Biochemist: The target is a response regulator transcription factor from Pedobacter, possibly just one domain of it: MNKTIFLLEDDPDISDILAYVLDNSGYRVKATARVSDFCSDIEEQSPDLIILDIMLPDGNGIDVCSKIKHEKKWKNIPVIMMSAAYSAKDNICDQCGADGFISKPFDINQLLKRVEALAS

The starting nanobody, numbered sequentially along its chain, is: EVQLVESGGGLVQAGGSLRLSCVASGITDDNDLMAWYRQPPGNERDWVATIFPRTTLYADSVKGRFTVSRDNAKNTLYLQMNSLEPEDTATYYCWDYERDIWGQGTLVTVSS

Structural biologist: All structures here are computer models, and every binding effect is predicted from them rather than measured.

Biochemist: What does the first mutant, W95N in CDR3, do?

Structural biologist: Computed binding goes down sharply. The binder's Trp95 rests against the target's Ile108 and Asn109, whereas the mutant finds no reliable pose. A small polar amide probably cannot replace that broad ring.

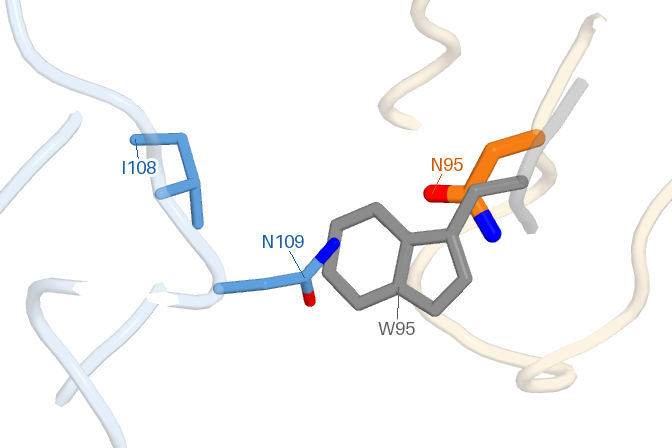
W95N beside the target's Ile108 and Asn109, with the old side chain gray, the new one orange and target residues blue. In every panel, a dashed line is a polar contact in that particular model; the text follows the consensus of the predictions, so the two can differ.

Biochemist: And Y97V, in the same loop?

Structural biologist: It is expected to hurt badly. Tyr97 lies against the target's Val21, Asn24 and Leu112, and hydrogen-bonds to Ser25 and the Val21 backbone. Valine leaves the placement uncertain, perhaps because it is too short to reach across this helical surface.

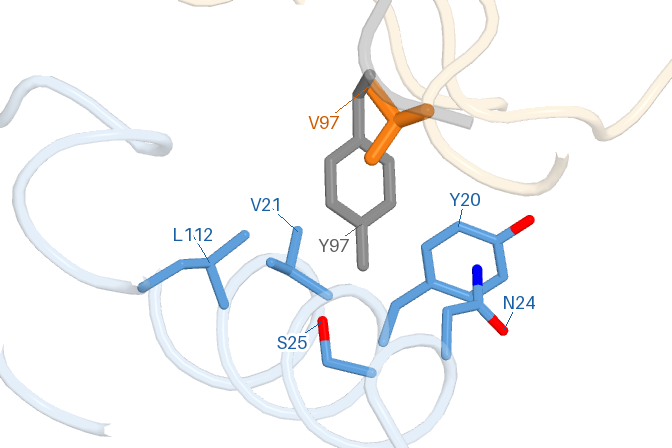
Y97V with the target's Val21, Asn24, Ser25 and Leu112.

Biochemist: What about F52V in CDR2?

Structural biologist: The modelled interaction gets much weaker. Phe52 covers the target's Ile17 and Tyr20, a hydrophobic patch that suits a flat ring. With valine, no convincing complex emerges.

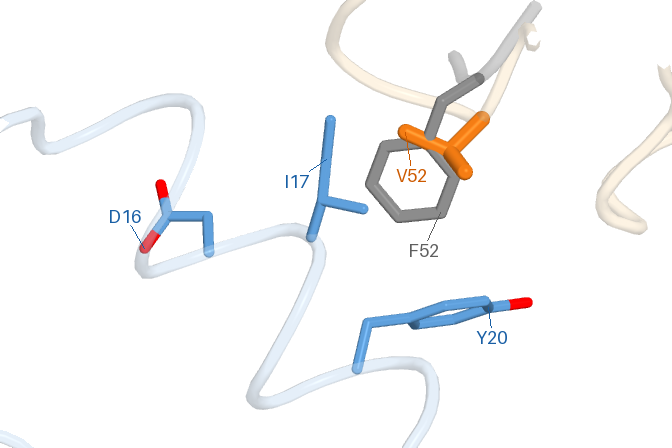
F52V with the target's Asp16, Ile17 and Tyr20.

Biochemist: How does Y97W fare?

Structural biologist: It is predicted to be very damaging, and the mutant has no dependable pose. Aromatic character alone is evidently insufficient; the double ring may fit poorly where tyrosine meets the target's Val21 and Leu112.

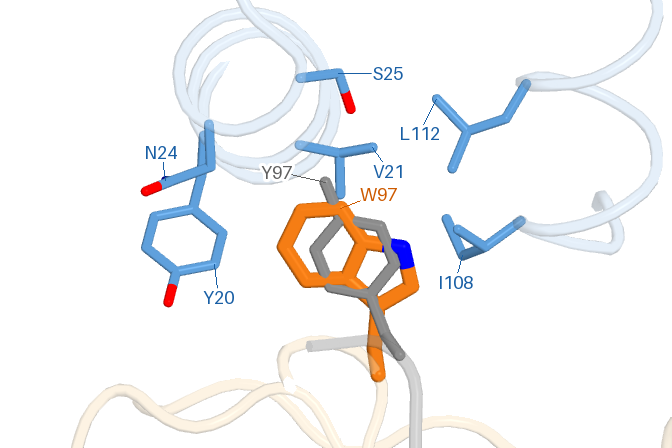
Y97W with the target's Val21, Asn24, Ile108 and Leu112.

Biochemist: What happens with L57R in CDR2?

Structural biologist: Computed binding drops steeply. Leu57 touches the target's Ile17, and with arginine the docking becomes uncertain. Burying a charge against that nonpolar surface is probably costly.

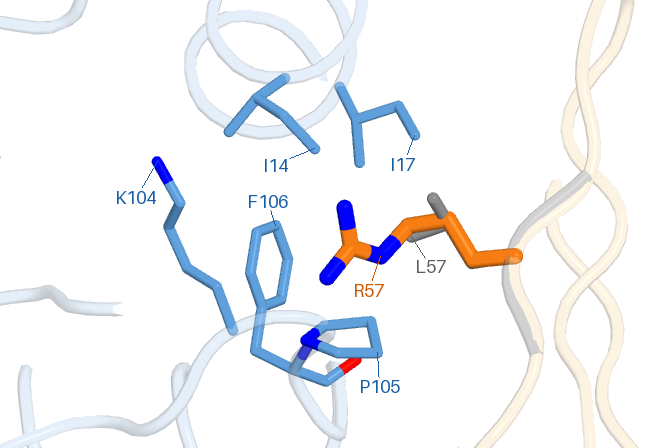
L57R laid onto the earlier design's pose, with the target's Ile17, Lys104, Pro105 and Phe106.

Biochemist: And T50V, also in CDR2?

Structural biologist: The modelled interaction becomes far weaker. Thr50 only grazes the target's Ile108, yet the similarly shaped valine gives no trustworthy pose. The contacts don't explain this.

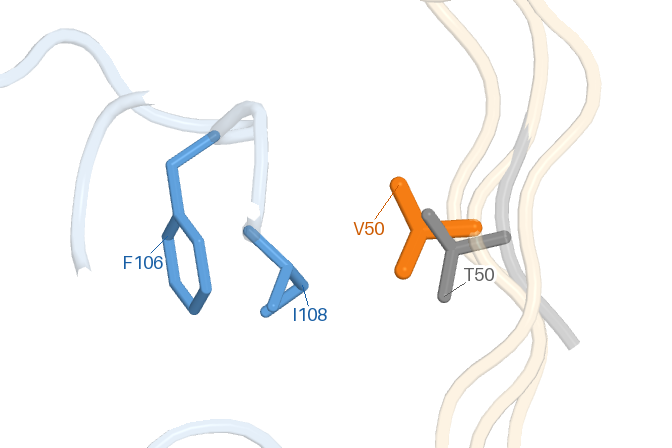
T50V laid onto the earlier design's pose, with the target's Phe106 and Ile108.

Biochemist: What does T55P do in that loop?

Structural biologist: It is expected to hurt. Thr55 sits against the target's Asp13, while the proline mutant has no clear placement. Proline restricts the backbone and removes its amide hydrogen, which may distort the loop.

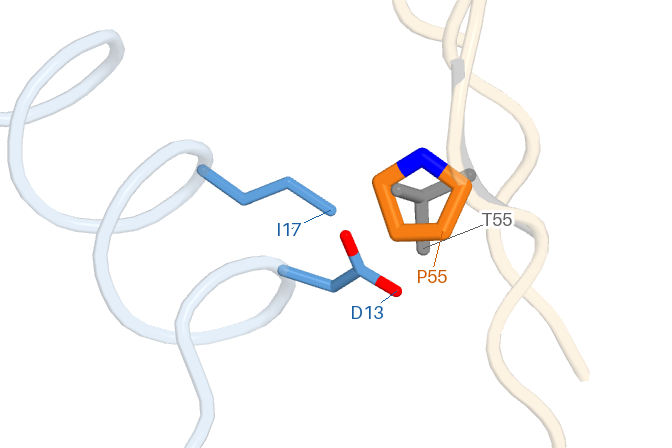
T55P with the target's Asp13 and Ile17.

Biochemist: How about F52L?

Structural biologist: Computed binding goes far down, with no settled pose. Leucine is hydrophobic, but presumably lacks the flat face that phenylalanine offers the target's Ile17 and Tyr20.

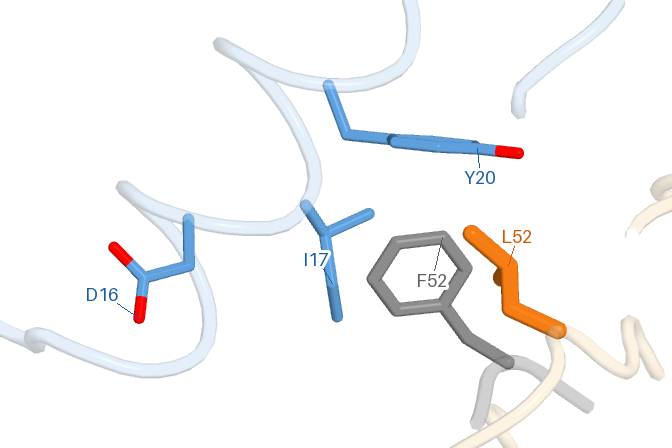
F52L with the target's Asp16, Ile17 and Tyr20.

Biochemist: And L57M?

Structural biologist: The modelled interaction gets much stronger. Leucine touches the target's Ile17, whereas methionine lies against Pro105 and Phe106 in a target loop. Its flexible, unbranched chain probably reaches that nonpolar surface more easily. Although the binder's Tyr97 loses its hydrogen bond to Ser25, this becomes the best design so far.

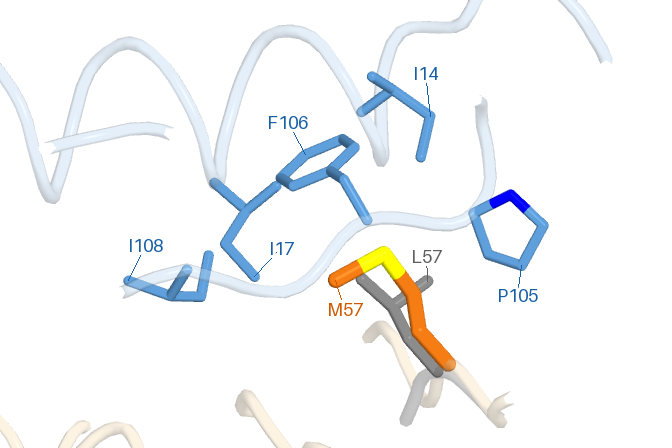
L57M with the target's Ile17, Pro105 and Phe106.

Biochemist: With Met57 in place, what does T50S do?

Structural biologist: Computed binding goes down. Threonine now brushes the target's Ile17 and Ile108, while serine makes no lasting contact. Losing the methyl group may leave a small gap.

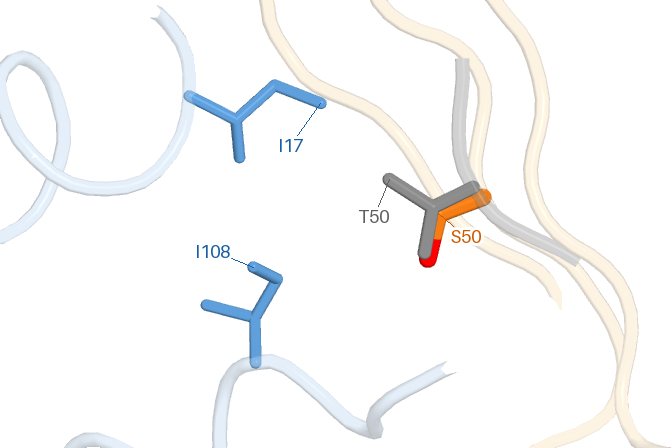
T50S with the target's Ile17 and Ile108.

Biochemist: What about Y97F on the same background?

Structural biologist: That change is predicted to be advantageous and joins L57M in the best design so far. Phenylalanine gives up the hydrogen bond to the target's Val21 backbone but still meets Tyr20, Val21, Asn24 and Leu112. The binder's Leu33 also gains contact with Tyr20. The single ring seems to matter more than the hydroxyl.

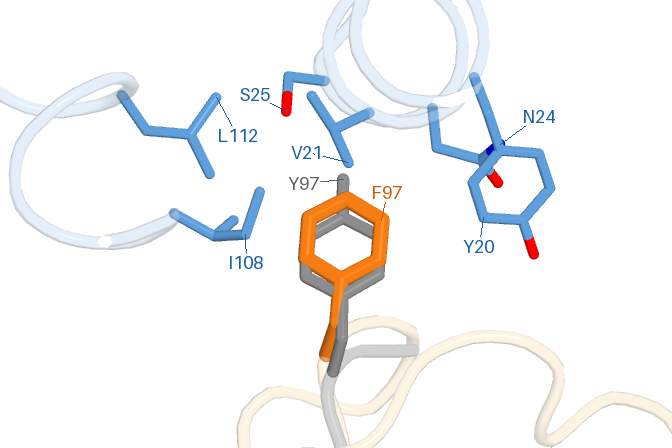
Y97F with the target's Tyr20, Val21, Asn24 and Leu112.

Biochemist: And its neighbor in CDR3, with E98W?

Structural biologist: It is expected to hurt considerably. Glu98 rests on the target's Tyr20 and hydrogen-bonds to it; tryptophan lies against Asn24 instead. The added bulk apparently cannot make up for that polar pairing.

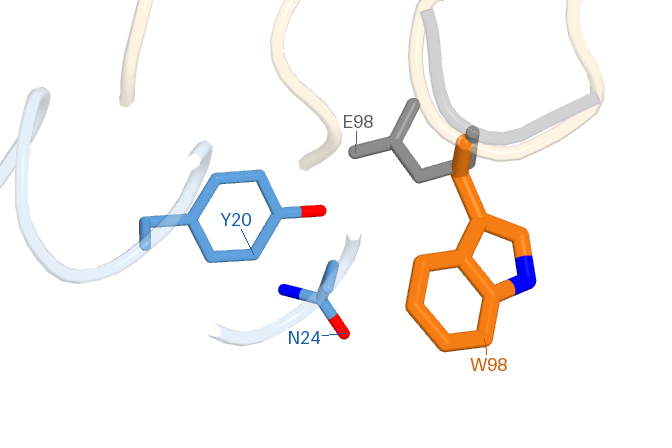
E98W with the target's Tyr20 and Asn24.

Biochemist: How does F52L behave alongside Met57 and Phe97?

Structural biologist: Again the modelled interaction gets much weaker. Phenylalanine covers the target's Asp16, Ile17 and Tyr20, but leucine scarcely reaches Ile17. The binder's Asp32 and Leu33 also lose Tyr20, and contacts shift around the target's Ile108 and Asn109. The ring may therefore help position the wider interface.

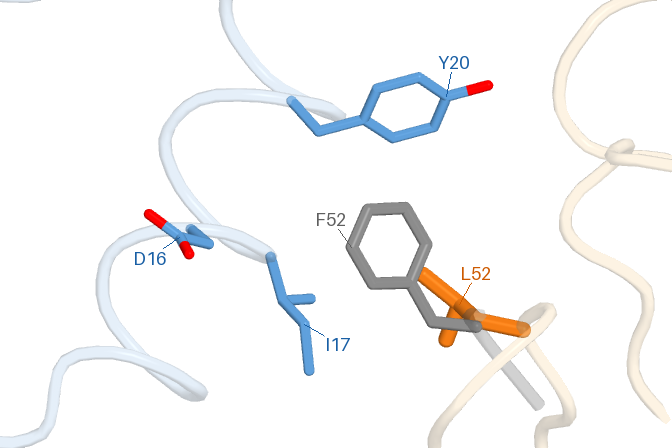
F52L with the target's Asp16, Ile17 and Tyr20.

Biochemist: What does T50R do?

Structural biologist: Computed binding falls heavily, and no credible pose remains. A long, charged side chain probably has trouble fitting where threonine skims the target's Ile17 and Ile108.

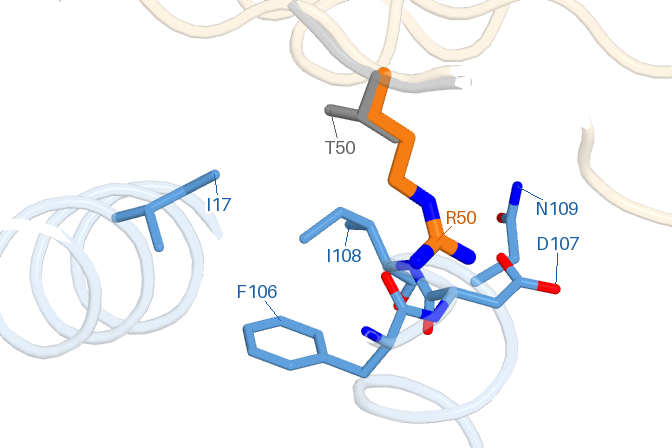
T50R laid onto the earlier design's pose, with the target's Ile17, Asp107 and Ile108.

Biochemist: And T50I?

Structural biologist: It is predicted to be damaging. Isoleucine makes fuller contact with the target's Ile108, and the binder's Asp60 reaches Pro105, but its Asp32 loses Tyr20. Added contact need not mean a better fit, and threonine's combination of size and hydroxyl may suit this spot best.

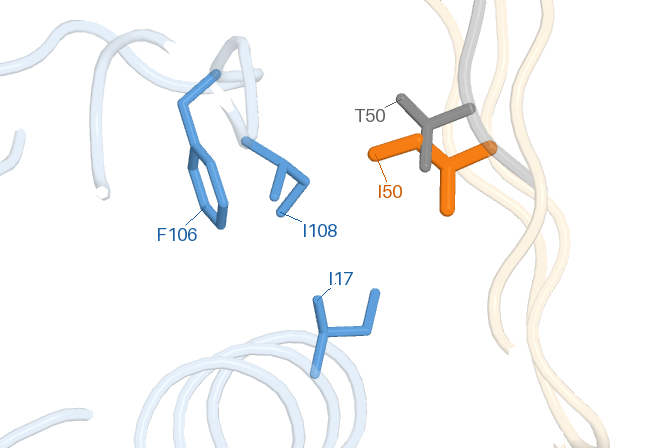
T50I with the target's Ile17, Phe106 and Ile108.

Biochemist: What happens with F52G?

Structural biologist: The modelled interaction weakens greatly. Glycine keeps no stable contact where the ring meets the target's Asp16, Ile17 and Tyr20. Like valine and leucine, it probably leaves that patch poorly covered.

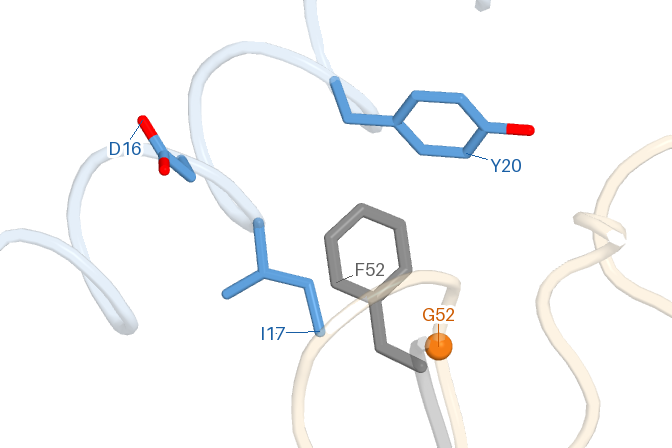
F52G with the target's Asp16, Ile17 and Tyr20.

Biochemist: How about T55I?

Structural biologist: Computed binding goes up, so the best design so far takes on this change too. Isoleucine keeps threonine's contact with the target's Asp13 and adds Ile14, although the binder's Asp32 loses Tyr20. It likely extends the hydrophobic contact without proline's backbone restriction.

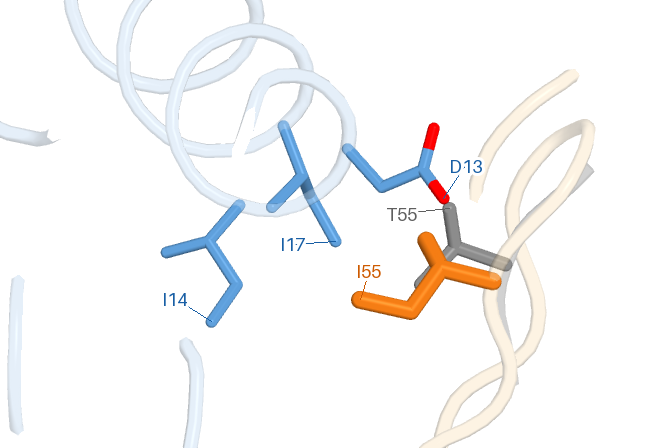
T55I with the target's Asp13, Ile14 and Ile17.

Biochemist: And L33Y in CDR1?

Structural biologist: It is expected to hurt a great deal. Leu33 touches the target's Ile17, Tyr20 and Ile108. Tyrosine keeps both isoleucines but trades Tyr20 for Val21, and the binder's Glu98 stops resting on Tyr20. The larger ring may disturb the fit around that target residue.

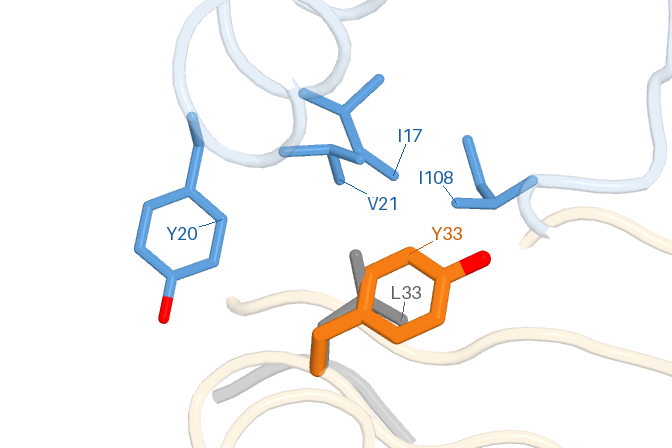
L33Y with the target's Ile17, Tyr20, Val21 and Ile108.

Biochemist: Which design comes out best overall?

Structural biologist: The one carrying T55I, L57M and Y97F, with a confidently modelled interface and far stronger predicted binding than the start: EVQLVESGGGLVQAGGSLRLSCVASGITDDNDLMAWYRQPPGNERDWVATIFPRITMYADSVKGRFTVSRDNAKNTLYLQMNSLEPEDTATYYCWDFERDIWGQGTLVTVSS

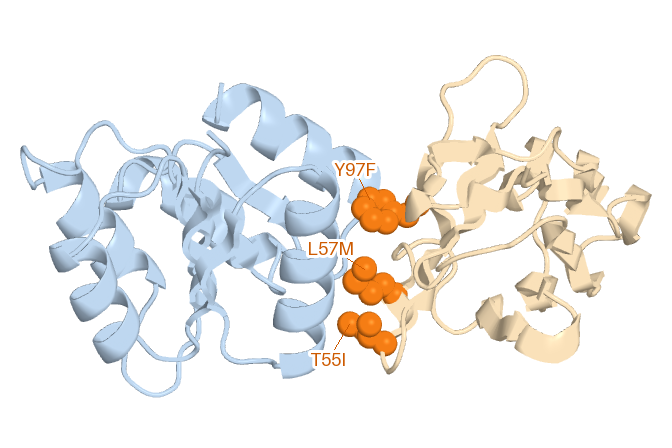
The whole final complex, with the target pale blue, the binder pale orange and side chains that differ from the start as orange spheres.

Biochemist: So what does this target want from a binder?

Structural biologist: The predictions favor closely fitted, largely hydrophobic coverage of two regions. On the target's helix from Asp13 to Asn24, they favor binder phenylalanines at 52 and 97, leucine at 33 and isoleucine at 55. Polar pairings complete that side: the binder's Glu98 hydrogen-bonds to Tyr20, and its Arg54 forms salt bridges with Asp13 and Asp16.

On the target's stretch from Pro105 to Asn109, they favor flexible methionine at 57 and a broad tryptophan at 95. The binder's framework residues Trp47 and Tyr37 add packing and hydrogen bonds there, though neither they nor Arg54 are varied in these mutants.

The predictions argue against shrinking the rings at 52 and 95, valine or tryptophan at 97, bulky aromatics at 33 or 98, arginine at 57 and proline at 55. They also favor keeping Thr50, where every replacement tried lowers computed binding despite how lightly it touches the target.